The target is the acyl carrier protein of Deinococcus geothermalis.

Target sequence: MATFDEVKEVIVDKLGVDADKVTPEARFVEDLGADSLETVELIMGLEDKFGISISDEDAEKIRTVQAAVDYIGSKQ

Starting nanobody, numbered sequentially along the chain: EVQLVESGGGLVQPGGSLTLSCAASGFIVEDYPVAWYRQAPGKKRELVAGVSEDGNTHYMDSVKGRFTISRDNAKNSVYLQMNSLRAEDTAVYYCAAFHIWSPKNDYWGQGTLVTVSS

In silico complex, binder last:
């Protein structure tokens, strides 16, 4: 089971952003400023943390913090 | 056939310099974010430096000011200039190119060993 806090840890680590900016509605690119390399690092970090595999199609849909939480929950 | 081939590793004294090369074949590397990773024995692989397809560069804190990542699109290559090398920089260095939002279709080289020792 993934929690918001566990996902937030990965986001802070991979994107180097303030934890206070990581809200459920925050968009990785538009709000948190992730570029292409940072998004790759984030996806890889989520796979490693939660022991899952994220398809290319699904990775494209993970645009907000809550979308990441919901996706990981659906795979566990 | 798609390949990334690293070169330029070797044995170097502390304070020395090396330039690592990552040559791509079978695809245009300019269109991809590219990063150098390293892995020392007993440690997890870590991001060292990267450059996005738009030219934005990223460095881990411990290498900022010492390492520079760059592209040479005419040679379809990416370079890592490593200056002021320290024992802690000893590792196998890997080059990777990533599809945006497609981590399963990434390309990795086989690695080049850098040893920093007196």
């Amino acid at each position: 089971m993934a929690t918001f806090d566990e996902v937030k840890e990965v986001i802070v680590d991979k994107l180097g952003v303030d934890a206070d900016k990581v809200t459920p509605e925050a968009r990785f690119v538009e709000d948190l400023g992730a570029d292409s390399l940072e998004t790759v690092e984030l996806i890889m970090g989520l796979e490693d943390k939660f022991g899952i595999s994220i398809s290319d199609e699904d990775a494209e849909k993970i645009r907000t913090v809550q979308a990441a939480v919901d996706y990981i929950g659906s795979k566990q | 056939e798609v390949q990334l081939v690293e070169s330029g590793g070797g044995l170097v004294q502390p304070g020395g310099s090396l330039t690592l090369s990552c040559a791509a074949s079978g695809f245009i590397v300019e269109d991809y974010p590219v990063a150098w990773y390293r892995q020392a024995p007993g440690k997890k692989r870590e991001l060292v430096a990267g450059v996005s397809e738009d030219g934005n560069t990223h460095y881990m804190d411990s290498v900022k000011g010492r390492f520079t990542i760059s592209r040479d699109n005419a040679k379809n290559s990416v370079y890592l200039q490593m200056n002021s090398l320290r024992a802690e920089d000893t590792a196998v260095y890997y080059c990777a190119a990533f599809h945006i939002w497609s981590p399963k279709n990434d390309y990795w080289g086989q690695g080049t060993l850098v040893t920093v020792s007196s």

All structures and binding effects here are computed predictions, not laboratory measurements.

## Mutant 1: positions 101, 103, 104 and 106

Four CDR3 substitutions come together: W to Y at position 101, P to G at 103, K to F at 104 and D to R at 106. Compared with the starting nanobody, they produce tighter predicted binding.

The binder shifts on the target. Its K104 touched target D56, whereas F104 lies across target V40, I43, D56, A59 and E60. Binder D106 had no lasting partner, but R106 forms salt bridges with target E47 and D56 and hydrogen-bonds to the I54 backbone. Binder position 101 loses its contacts with target E60 and R63, while binder W108 gains target M44.

Covering nonpolar surface and matching acidic residues probably both help, though no substitution is isolated. This mutant becomes the template, the best design so far, on which further substitutions are made.

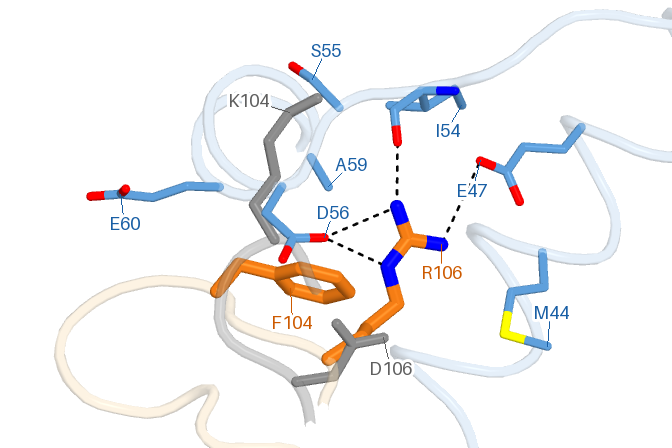
K to F at 104 and D to R at 106, old binder overlaid on the new pose, with old side chains gray, new ones orange and target residues, including E47 and D56, blue. Dashes in these pictures mark polar contacts in a single prediction; the description keeps to bonds found in a majority of the models.

## Mutant 2: position 33

Changing P to I at position 33 in CDR1 seems to do nothing for predicted binding. Both side chains rest against target S36 and L37, so isoleucine reaches no new partner. Small gains and losses elsewhere may cancel, and the template stays.

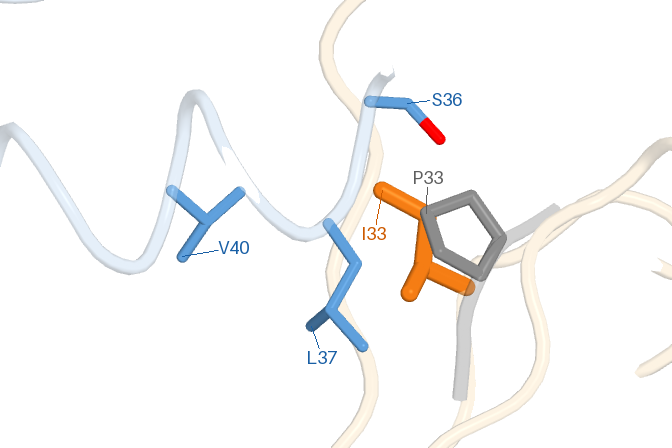
P to I at 33, beside target S36, L37 and V40.

## Mutant 3: positions 50, 51, 98 and 106

This mutant combines G to Y at position 50, V to L at 51, F to M at 98 and R to F at 106. Of the two, template and mutant, the better predicted binder is the template, by far.

The mutant cannot be placed reliably, so its contacts are unknown. Phenylalanine cannot keep the salt bridges of binder R106, and a tyrosine replacing glycine might crowd target L37. None of the four is kept.

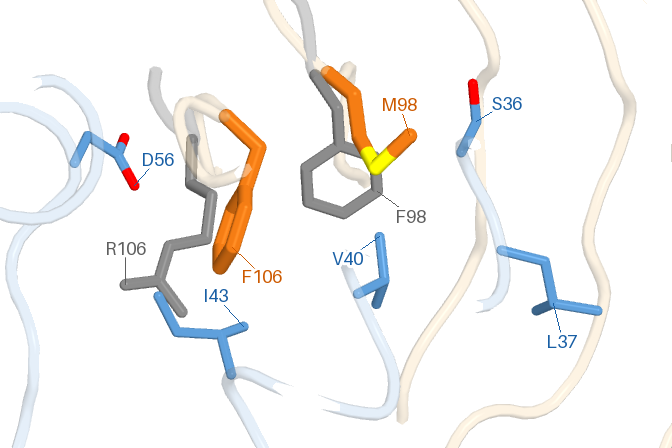
R to F at 106 and F to M at 98 near target L37, V40 and D56, with the old binder overlaid on the new pose.

## Mutant 4: position 100

I to V at position 100 is expected to leave the complex about as stable as before. Binder I100 leans on target S36, while the shorter valine only grazes S36 and V40, suggesting that this contact contributes little. The template keeps isoleucine.

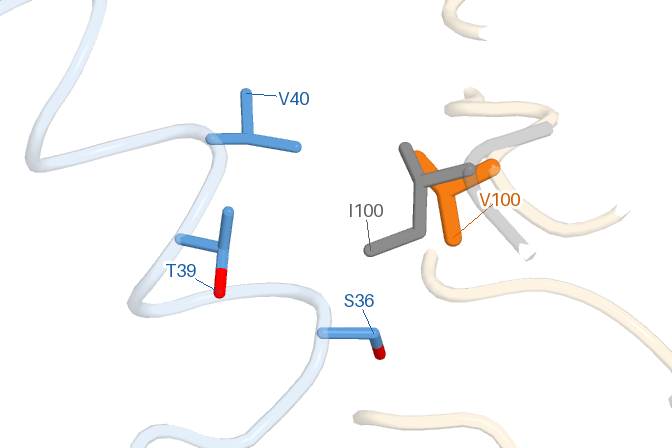
I to V at 100, beside target S36, T39 and V40.

## Mutant 5: positions 58, 102 and 105

H to R at position 58, S to P at 102 and N to L at 105 produce predicted binding equivalent to the template's.

In CDR2, binder H58 hydrogen-bonds to target D35, whereas R58 forms salt bridges with both D35 and E38. The other two residues sit at the edge of the interface. The added charge pairing brings no net gain in this combination, and the template stands.

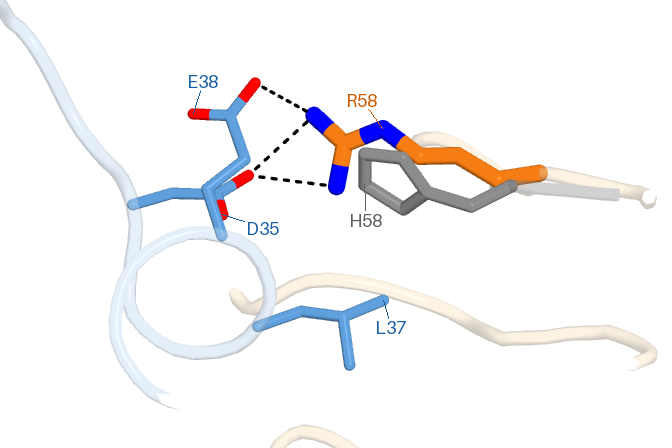
H to R at 58, with target D35, L37 and E38.

## Mutant 6: positions 29, 33, 58 and 105

Combining V to I at position 29, P to I at 33, H to R at 58 and N to K at 105 seems to make no difference to modelled binding.

Binder R58 again pairs with target D35 and E38, while binder I29 has no lasting contact and K105 only skims target D56. Binder K44 gains a salt bridge to target D48, but F98 and F104 lose target L37 and E60 respectively. These shifts may offset each other, and the template is unchanged.

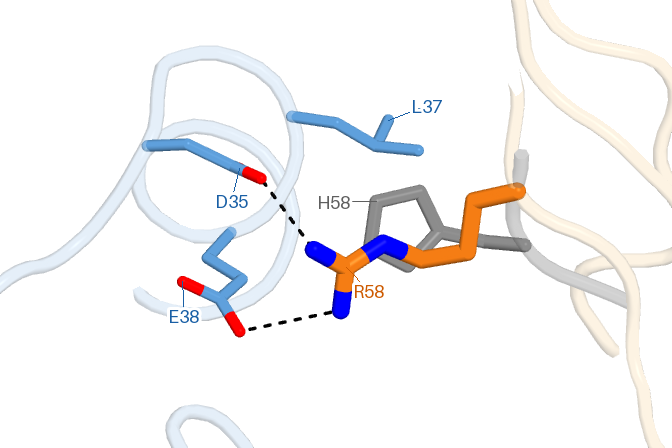
H to R at 58, near target D35, L37 and E38.

## Mutant 7: position 100

Between the template and a mutant with I to T at position 100, neither is predicted to bind better. Like valine, threonine only brushes target S36 and V40. The position appears to tolerate a smaller side chain, even a polar one, and I100 stays.

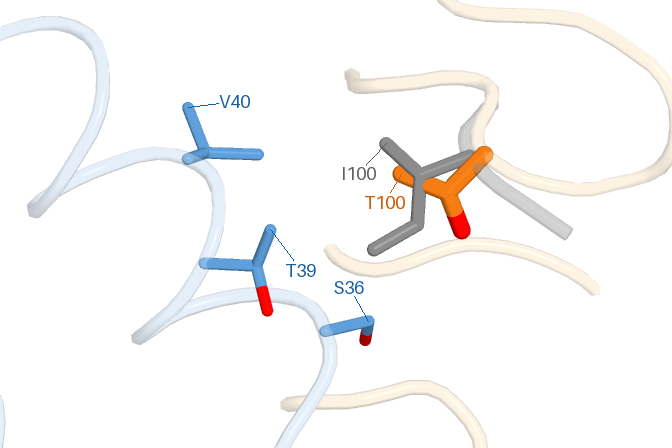
I to T at 100, beside target S36, T39 and V40.

## Mutant 8: position 52

S to L at position 52 in CDR2 is expected to strengthen the complex.

Serine hardly reaches target D35 and S36, whereas leucine settles against D35 and L37. Binder L47 also comes into contact with target L37. The gain belongs to this single substitution, probably because a larger nonpolar side chain helps shield the target's leucine from water. L52 joins the template.

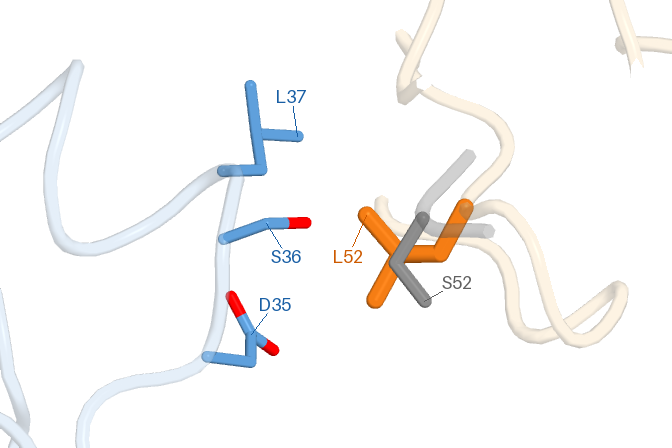
S to L at 52, with target D35, S36 and L37.

## Mutant 9: position 105

N to L at position 105 probably produces looser predicted binding than the new template.

Either residue makes only glancing contact with target D56, so the local contacts explain little. The effect may be indirect: despite some gains elsewhere, neighbouring binder F104 loses target E60, and R106 loses its backbone hydrogen bond to target D56. N105 is retained.

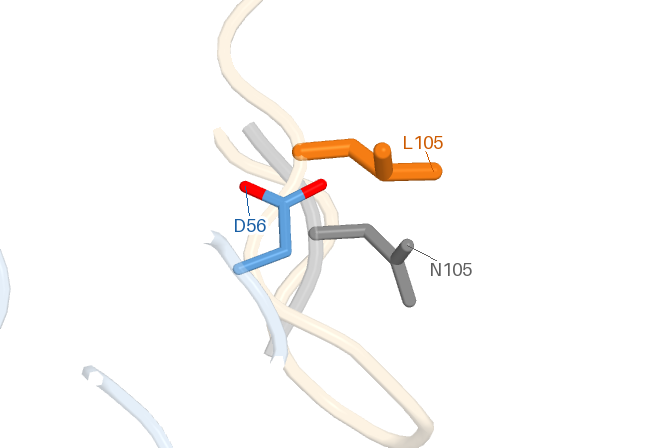
N to L at 105, beside target D56.

## Mutant 10: positions 33, 98 and 103

Changing P to Y at position 33, F to Y at 98 and G to K at 103 seems to hurt predicted binding badly.

No trustworthy pose emerges, so any explanation is tentative. In the template, P33 meets target S36, and F98 meets target L37 and V40. A bulky ring at the first site or a hydroxyl at the second may fit poorly, and losing glycine could restrict CDR3. All three are dropped.

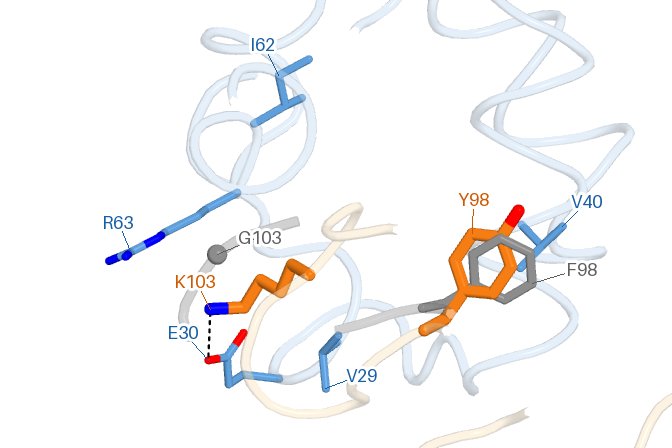
G to K at 103 and F to Y at 98 near target E30, V40 and R63, with the old binder overlaid on the new pose.

## Mutant 11: positions 33, 53 and 98

This mutant carries P to T at position 33, E to N at 53 and F to M at 98. Of the two designs, the better predicted binder is the template, which stays.

Binder T33 gains a hydrogen bond to target S36, but N53 loses the one E53 made, and H58 lets go of target D35 and E38. Binder M98 still touches target L37 and V40. Disturbed CDR2 contacts or the missing aromatic ring could be responsible.

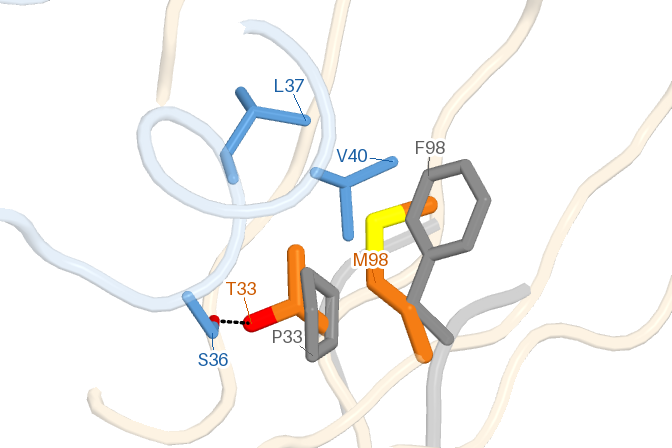
F to M at 98 and P to T at 33, with target S36, L37 and V40.

## Mutant 12: position 104

F to W at position 104 is expected to leave the strength of the complex unchanged.

Tryptophan keeps phenylalanine's partners, adding target T39 and a hydrogen bond to target D56. However, binder R106 loses its backbone hydrogen bond to that same aspartate, so the larger ring may simply trade one interaction for another. F104 stays.

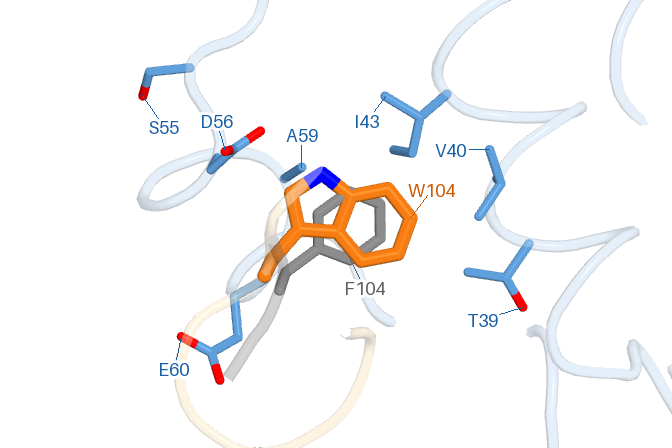
F to W at 104, among target T39, V40, I43 and D56.

## Mutant 13: positions 56, 58 and 105

N to G at position 56, H to R at 58 and N to K at 105 produce tighter predicted binding than the template.

Binder R58 replaces a hydrogen bond with salt bridges to target D35 and E38, and K105 puts a positive charge near target D56. Both suit an acidic surface, yet both were present in mutant 6 without a net gain. Binder position 56 has no lasting contact before or after. Glycine there may let CDR2 settle, or the different background, now including L52, may matter. All three enter the template.

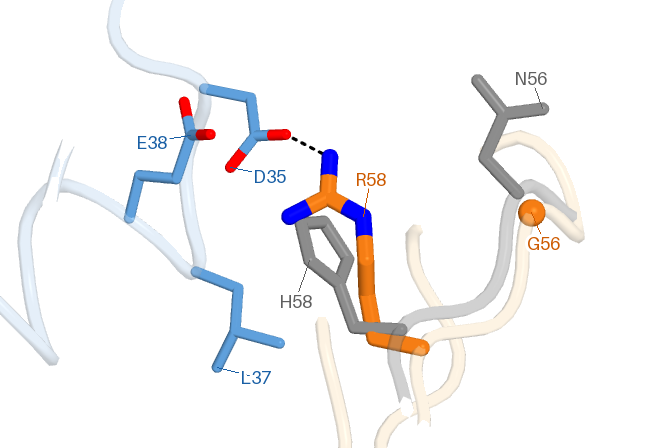
H to R at 58 and N to G at 56, with target D35, L37 and E38.

## Mutant 14: position 34

Changing V to L at position 34 seems to have no effect on computed binding. Valine makes no steady contact and leucine scarcely reaches target L37, so the position appears peripheral to the interface. The template keeps V34.

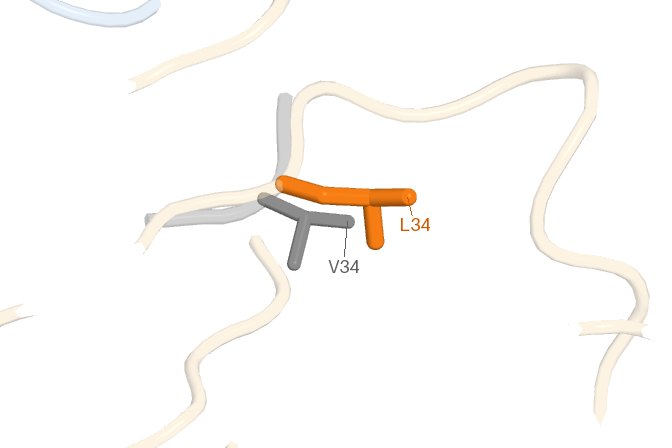
V to L at 34, with no target residue close enough to draw.

## Mutant 15: positions 52, 98 and 103

Here the substitutions are L to I at position 52, F to I at 98 and G to N at 103. Of template and mutant, the template is by far the better predicted binder.

Binder I52 still contacts target L37, but I98 loses that residue and keeps only V40. Binder Y37 and W108 also lose packing against target E41 and M44, while N103 remains marginal. Removing the F98 ring may loosen the nonpolar centre, although its effect is not isolated. The mutant is set aside.

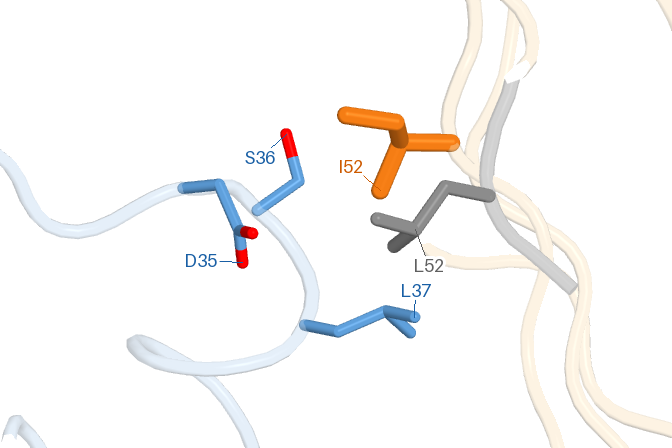
L to I at 52, with target D35, S36 and L37.

## What the predictions favor

The best design is mutant 13, which inherits the substitutions of mutants 1 and 8 and is predicted to bind far better than the start.

Final sequence: EVQLVESGGGLVQPGGSLTLSCAASGFIVEDYPVAWYRQAPGKKRELVAGVLEDGGTRYMDSVKGRFTISRDNAKNSVYLQMNSLRAEDTAVYYCAAFHIYSGFKRYWGQGTLVTVSS

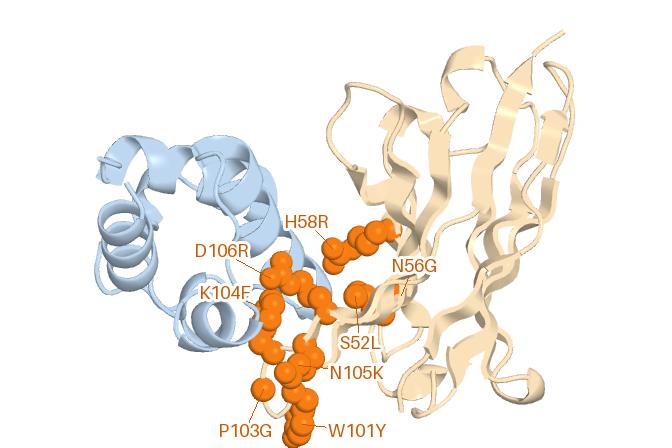
The final complex, with the target pale blue, the binder pale orange and side chains that differ from the start as orange spheres.

The predictions favor nonpolar cover for the target's L37, V40, I43 and M44. The binder supplies it with leucine at 52, phenylalanine at 98, an aromatic ring at 104 and framework W108. Around this patch they favor positive charge: arginine at 106 for target E47 and D56, and arginine at 58 for target D35 and E38, although both gained only in combinations. Hydrogen bonds from binder Y37 to target E41 and from binder E53 to target S36 persist from the start.

Extra contacts alone do not ensure better predicted binding, and the single substitutions tried at binder positions 33, 34, 100 and 104 change little. Leucine at 105 is probably best avoided. So is replacing F98 or R106: every mutant that does so is predicted to bind worse, though each also carries other substitutions.